# Shaping a minibinder against FliL

The starting design is a 68-residue minibinder with no well-defined placement on its target, the flagellar protein FliL from a Gemmatimonadales bacterium. All structures and binding effects here are computational predictions, not laboratory measurements.

Target sequence: MLLLALLAGGSAGGGAGWFAADLRGAAPGQTAGDRGPTGDHESAVEPAWELFSLDNLVVNPAGTQGRRFLVVSLAVEVEPDSALPRVAAAEARIRDGILRALGARTVEELADPDRRSELEALVRAAVVSVADDRSVGRVYFSQFVLQ

Starting binder: SELARLEREFAPMLPDPAERTIEQLIRMGLATPETVPDLIFYYTVEFDGKLYEFNPLTHRARELGPAQ

In silico complex, binder last:
């Protein structure tokens, strides 16, 4: 049972749901490290991604003349050694790219649950613009509020 | 089903954080008490190894796939 289901970083930065999602019991490398040489063999430095978070982005959807709002918080999985420094250094550029990409969508596009993976892909593309595609993992909308 | 169980277990645990978010939106002028029921509002949460979109206003969830 997940208390972390309370709000992935939604209010005041409390419990982020997706860091809980990464606690599948194997995050500390327990499975890999206990069995022998598999823990650090691969090119991946750690078994778990690190999360790059952007909270409370406010977007005005296209065609609303500033009257409608999307408020999102998101997290992106990044490799800690190869990607995190680049992404952190480029945070402002990434934030701007995300705001532009989401702001180009209409309310109908943003509201459609069948298109949410497209929105995630837009966010991911903004991060990949400054990091290697293989070093960027999944995107989560920890909070999504559209008025 | 598993989804129905999740929806029941989330309901008692989420109302307070959602209320705080709504209050903040109202203070910021991004919502009014009259528009709150029309908000599209969800969190991504992990339950039993899977990710879900959970709507704290309706208490409905939609599976997104394995949590990985």
């Amino acid at each position: 049972m997940l208390l972390l289901a309370l709000l992935a970083g939604g209010s005041a930065g409390g419990g982020a749901g997706w860091f809980a999602a990464d606690l599948r019991g194997a995050a500390p490398g327990q499975t890999a490290g206990d069995r022998g040489p598999t823990g650090d063999h691969e090119s991946a430095v750690e078994p778990a991604w690190e999360l790059f978070s952007l909270d409370n982005l406010v977007v005005n959807p296209a065609g609303t003349q500033g009257r409608r709002f999307l408020v999102v918080s998101l997290a992106v999985e990044v490799e800690p050694d190869s990607a995190l420094p680049r992404v952190a250094a480029a945070e402002a550029r990434i934030r701007d790219g995300i705001l532009r990409a989401l702001g180009a969508r209409t309310v109908e596009e943003l509201a459609d649950p069948d298109r949410r993976s497209e929105l995630e892909a837009l966010v991911r593309a903004a991060v990949v613009s400054v990091a290697d595609d293989r070093s960027v993992g999944r995107v989560y909308f920890s909070q999504f509020v559209l008025q | 089903s598993e989804l129905a169980r999740l929806e029941r277990e989330f309901a008692p645990m989420l109302p307070d954080p959602a209320e705080r978010t709504i209050e903040q939106l109202i203070r910021m002028g991004l919502a009014t008490p009259e528009t709150v029921p029309d908000l599209i509002f969800y969190y991504t949460v992990e339950f039993d190894g899977k990710l879900y979109e959970f709507n704290p206003l309706t208490h409905r969830a939609r599976e997104l796939g394995p949590a990985q």

Each design is compared with the parent, the best design so far. Residues belong to the binder unless assigned to FliL or the target.

## The sheet and its loops

Y42R+E53M is predicted to diminish binding. These mutations make the first two strands more positive, but neither version docks convincingly, so contacts offer no explanation. The starting design remains the parent.

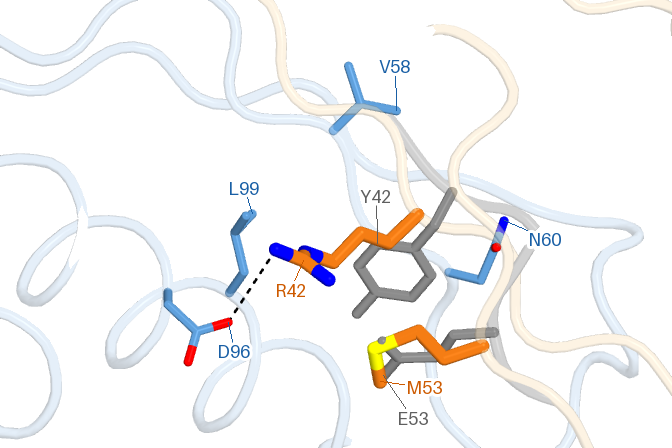
Y42R+E53M, with the old binder overlaid on the new pose near target V58, N60, D96 and L99; old side chains are gray, new ones orange and target residues blue. These views use one predicted model apiece and draw its polar contacts as dashes; a bond that most other predictions lack is treated as absent in the text.

With L30M+Y42F, predicted affinity increases, giving a new parent with a defined pose. Loop residue M30 rests against FliL's V58 and F69. F42 lies against target R116 and F144 and forms a backbone hydrogen bond with the latter, pairing the first strand with a FliL strand. Losing tyrosine's hydroxyl may suit this largely nonpolar spot, though the mutations share the credit.

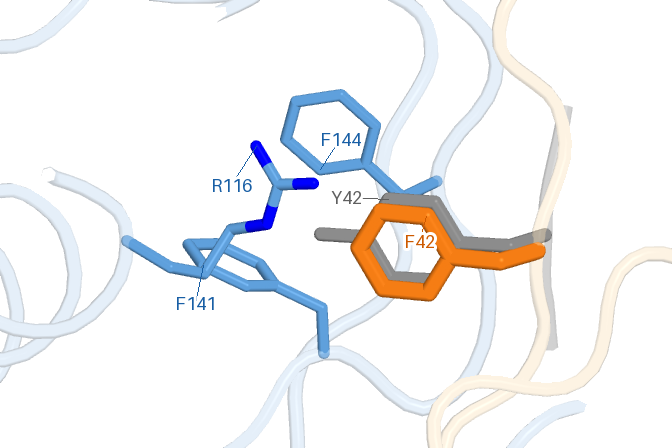
Y42F beside target R116, F141 and F144.

F47K+Q68N is predicted to be helpful and is carried forward. Position 47 makes no lasting contact before or after, while the terminal residue, already grazing target R138, now also brushes target E46. The binder moves, but these faint contacts hardly explain the gain.

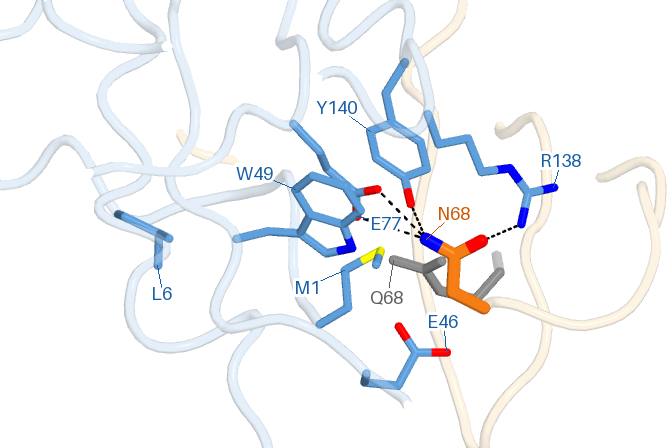
Q68N near target E46, E77, R138 and Y140.

## The first helix and flanking strands

Predicted affinity decreases with L25F+R62D, so the parent stays. The pose shifts, helix residue 25 goes from skimming FliL's V71 and V145 to pressing against them, and M30 gains a backbone hydrogen bond to target Q147. However, R62 had lain against target P113 and hydrogen-bonded to its backbone. The short aspartate does neither, which may outweigh removing a positive charge near target R116.

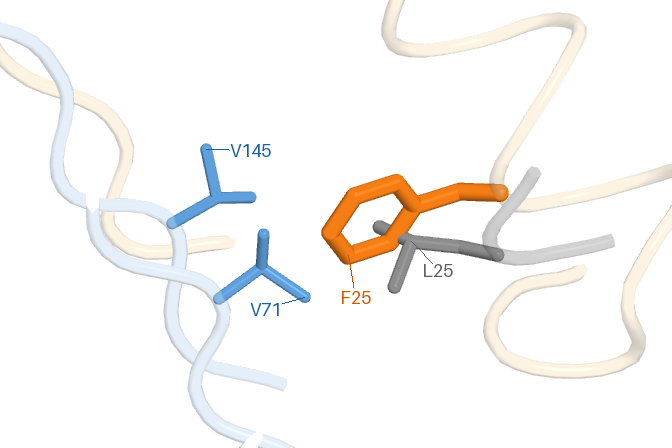
L25F beside target V71 and V145, with the old binder overlaid on the new pose.

L25F+E53Q is also predicted to diminish binding and is dropped. F25 again meets both target valines in a shifted pose, while neutral Q53 keeps only a hydrogen bond to FliL's R116, where glutamate formed a salt bridge. Either the lost charge or the bulkier ring could be responsible.

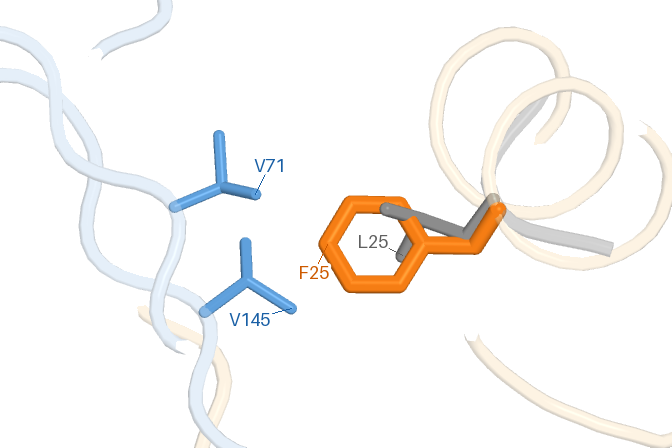
L25F from L25F+E53Q at target V71 and V145, with the old binder overlaid on the new pose.

F41Y+E53W+P66D is predicted to be very harmful and is discarded. In the parent, F41 touches target V145, E53 pairs with target R116, and P66 makes a backbone hydrogen bond to target R138. With all three changed, no reliable pose remains, and the blame cannot be divided.

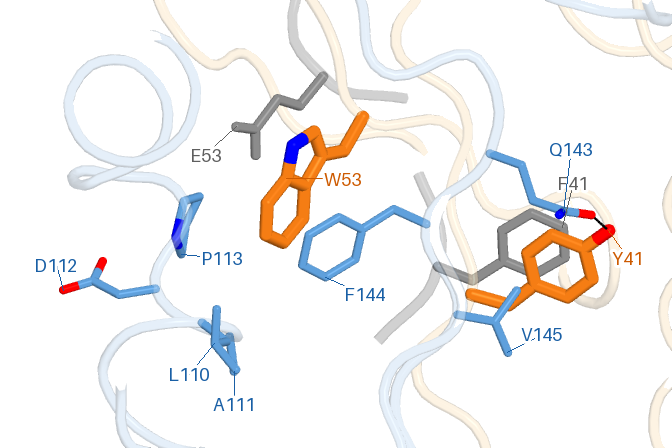
E53W and F41Y near target P113, F144 and V145.

For L14A+Y43I+R62W, predicted affinity decreases and the parent holds. Position 14 stays clear of FliL. Y43 had contacted target W18 and Q143, hydrogen-bonding to the latter, whereas I43 meets only target S142 in the altered pose. W62 loses the hold on target P113, so both the ring at 43 and the arginine may be missed.

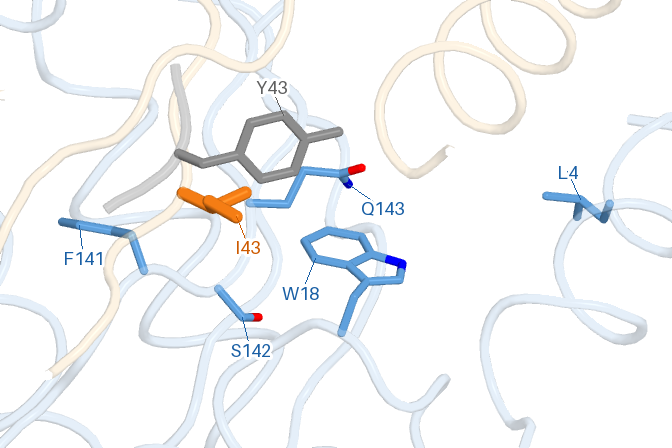
Y43I near target W18, S142 and Q143.

M13E+Y43F is predicted to boost binding and becomes the parent. The binder shifts and position 13 loses its faint touch on target L4. F43 stays against target Q143 without the hydrogen bond or the contact with target W18. These losses don't explain the gain, but they suggest the hydroxyl is dispensable.

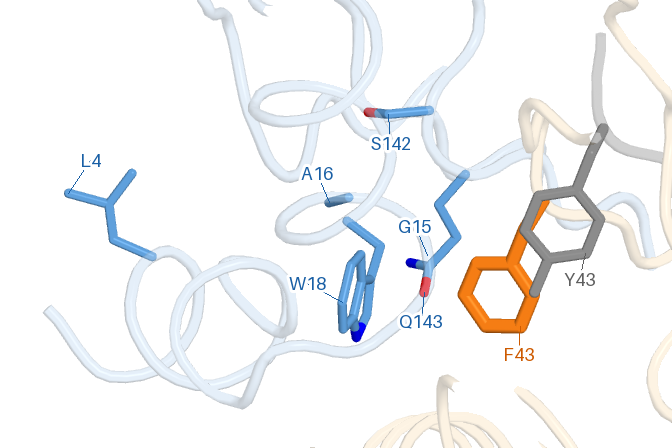
Y43F near target W18, S142 and Q143.

## The helices and connecting loops

Predicted affinity increases with L14M+T35Q, and both mutations are kept. Neither position had a steady contact before. After a shift in pose, M14 grazes target G13, and Q35, in the second helix, hydrogen-bonds to target Q147. Glutamine's longer reach plausibly brings a polar group to FliL's last residue.

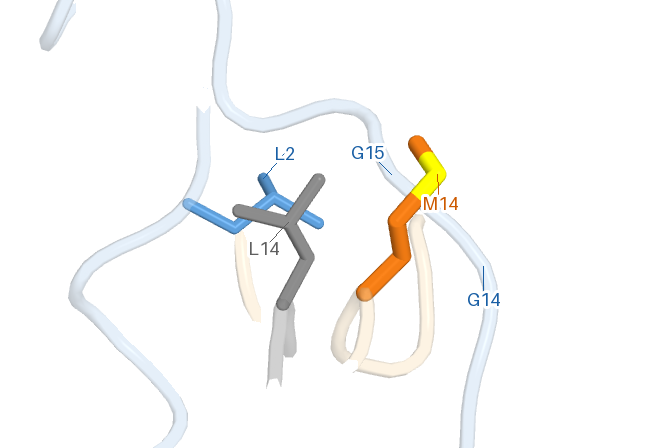
L14M near target L2, G14 and G15, with the old binder overlaid on the new pose.

F10Y+P15R+M30L is predicted to be helpful, making it the next parent. Y10 remains off the interface, R15 loses proline's light touch on target G13, and the restored L30 covers target V58 and F69 as methionine did. The benefit may be indirect: the binder resettles, L25 nestles against target V71 and V145, and T44 switches its backbone pairing from target F141 to S142.

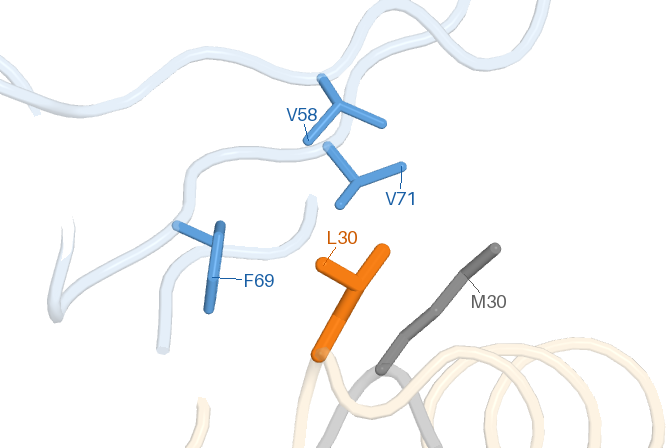
M30L beside target V58, F69 and V71, with the old binder overlaid on the new pose.

L39H+A67E is predicted to diminish binding sharply and is rejected. L39 had rested on target V145 and Q147, while A67 only brushed target R138. The variant has no dependable pose, perhaps because polar histidine poorly replaces a greasy contact just before the first strand.

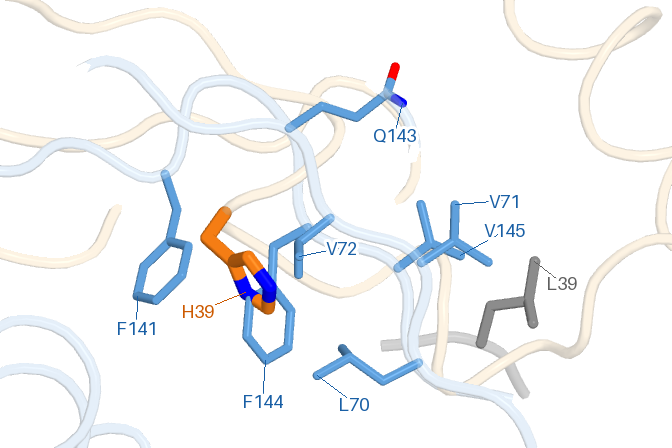
L39H near target V71, F144 and V145, with the variant overlaid on the earlier pose.

## Along the first strand

Y10V+E46A is predicted to boost binding and takes over as parent. Position 10 still makes no steady contact. E46 had none either, but in the new pose A46 touches target L23 and forms a backbone hydrogen bond to target D22, while T44 gains contact with target F19. A small, uncharged side chain probably lets the strand approach this acid-bearing FliL helix.

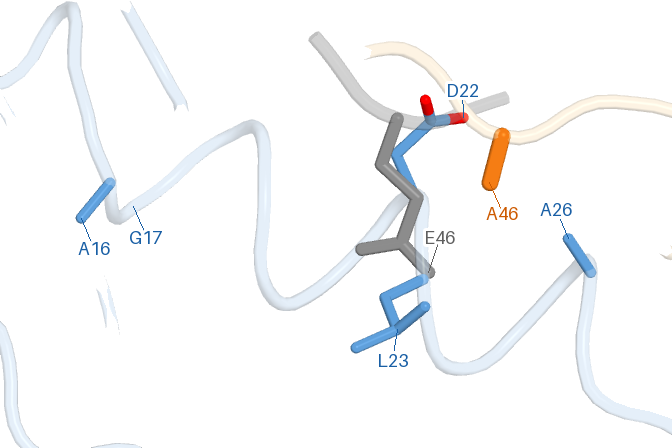
E46A near target D22, L23 and A26.

Predicted affinity decreases steeply with L30N+F43W, which is set aside. Polar N30 keeps target F69 but trades target V58 for V71. W43 hydrogen-bonds to target Q143 but loses target W18, which the parent's F43 touches. As the binder moves, I40 gains target F144 and Q35 stops lying against target Q147. Added polarity at 30 and added bulk at 43 are both plausible culprits.

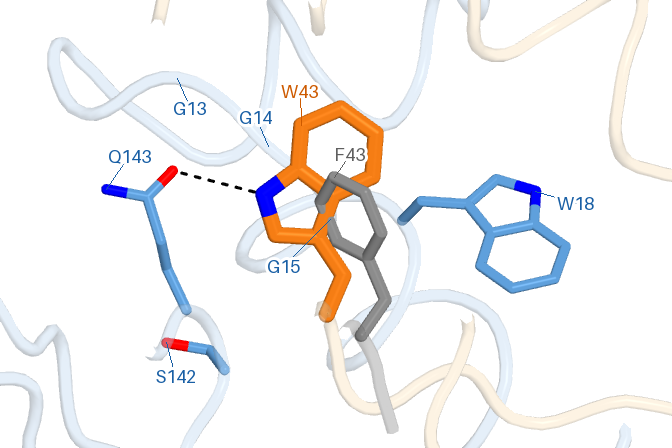
F43W near target W18, S142 and Q143.

Q35P+F42L is predicted to be very harmful, so the parent stands. No convincing pose survives. Proline cannot reproduce Q35's hydrogen bond to target Q147 and may distort the helix, while leucine removes a ring that had nestled among target R116, F141 and F144.

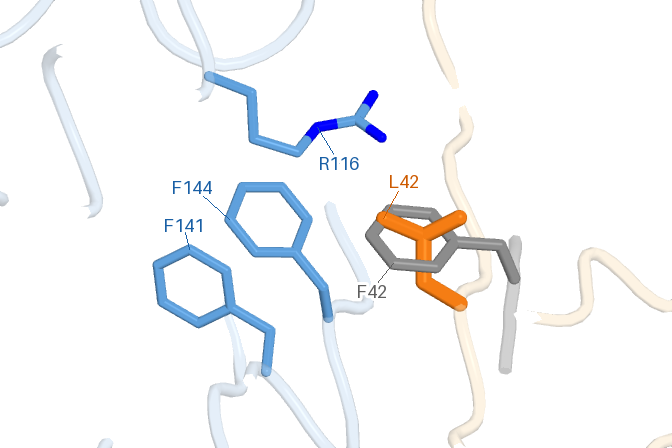
F42L from Q35P+F42L, near target R116, F141 and F144.

With M28Y+F42Y, predicted affinity decreases greatly, and neither mutation is kept. M28 had contacted target L7, and now the whole placement is uncertain. The starting design also had Y42 and no clear pose, which suggests the hydroxyl is unwelcome, although M28Y may contribute.

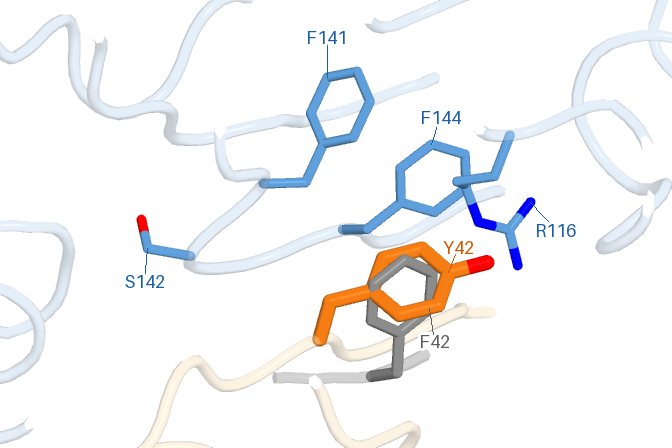
F42Y near target R116, F141 and F144, with the variant overlaid on the earlier pose.

Q35Y+F42L is predicted to diminish binding substantially and is also dropped. Y35 touches target Q147 without glutamine's hydrogen bond. L42 retains its packing and backbone bond with target F144 but loses target R116 and F141, so leucine seems too small for the site. The shifted pose adds contacts from L30 to target V71 and from T32's backbone to target Q147, apparently without compensating.

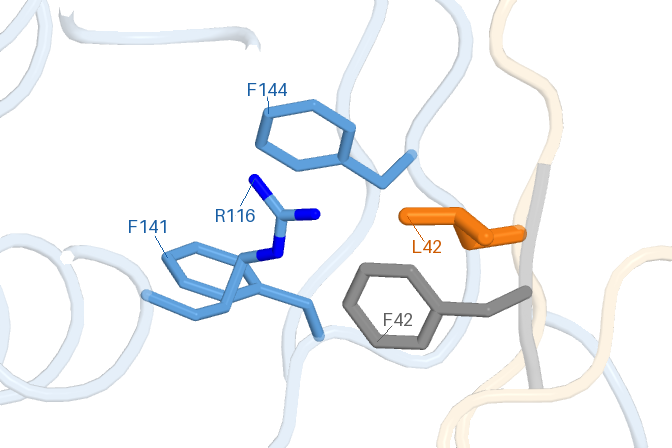
F42L from Q35Y+F42L, near target R116, F141 and F144.

I40D+A46S brings a large decrease in predicted affinity, leaving the parent in place. The pose changes, and D40 keeps its backbone bond and contact with target L146 but loses target A111. S46 merely skims target W18, F19 and D22, without alanine's backbone bond or contact with target L23. A charge beside nonpolar residues is a likely cost, though serine may share the blame.

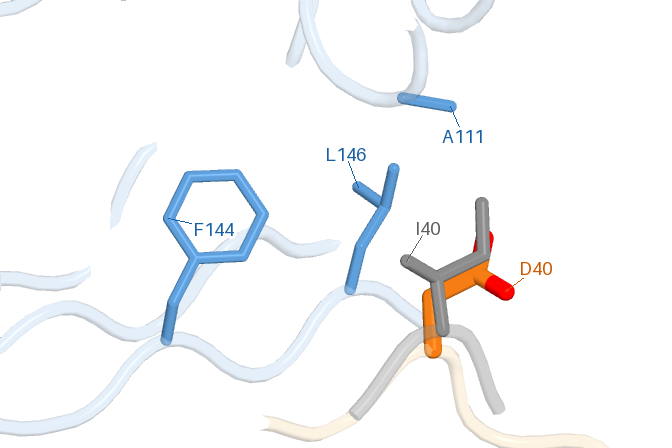
I40D beside target A111, F144 and L146.

I40V+N68P is predicted to be harmless, with about the same affinity, and the parent is retained. V40 also loses target A111 while holding target L146, hinting that polarity matters more here than that one contact. P68 exchanges faint touches on target A27, E77 and R138 for packing against target Y140, and V45 replaces T44 against target F19 as the binder shifts.

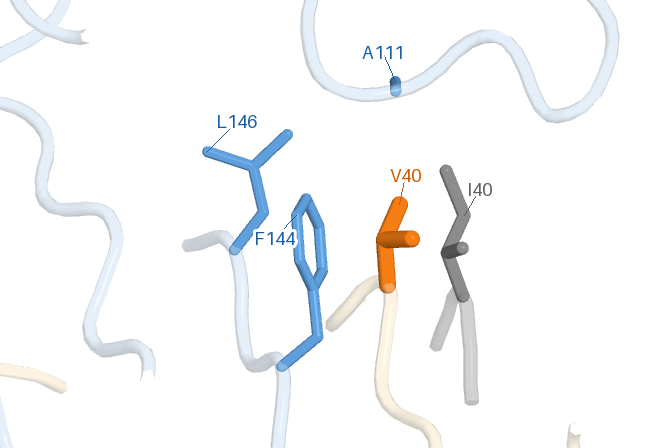
I40V beside target A111, F144 and L146.

## The whole interface

The best design overall is the one produced by Y10V+E46A. It has a confidently modelled interface and is predicted to bind far better than the start. It carries F10V+M13E+L14M+P15R+T35Q+Y42F+Y43F+E46A+F47K+Q68N.

Final binder: SELARLEREVAPEMRDPAERTIEQLIRMGLATPEQVPDLIFFFTVAKDGKLYEFNPLTHRARELGPAN

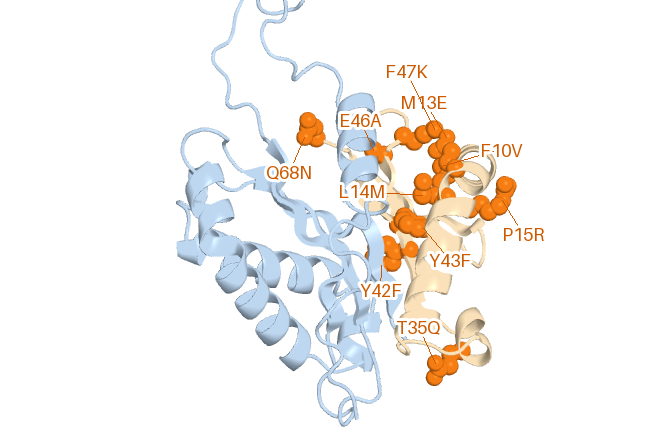
The final complex, with FliL pale blue, the binder pale orange and side chains that differ from the start as orange spheres.

The predictions favor a binder that pairs a strand with FliL's last strand, through backbone bonds from positions 40, 42 and 44 to target L146, F144 and S142. Along that strand, they favor isoleucine or valine at 40, phenylalanine at 41, 42 and 43, and alanine at 46 beside target D22 and L23.

Around this core, the models prefer nonpolar side chains: leucine at 25 and 39 against target V145, and leucine or methionine at 30 over target V58 and F69. The favored polar anchors are Q35 with target Q147, E53 with target R116, and R62 with the backbone of target P113.

Because mutations were always combined, the warnings are inferences. The predictions argue against replacing F42, putting polar groups at 30, 39, 40 or 46, enlarging 25, swapping the ring at 43 for isoleucine or tryptophan, and giving up any of the three polar anchors.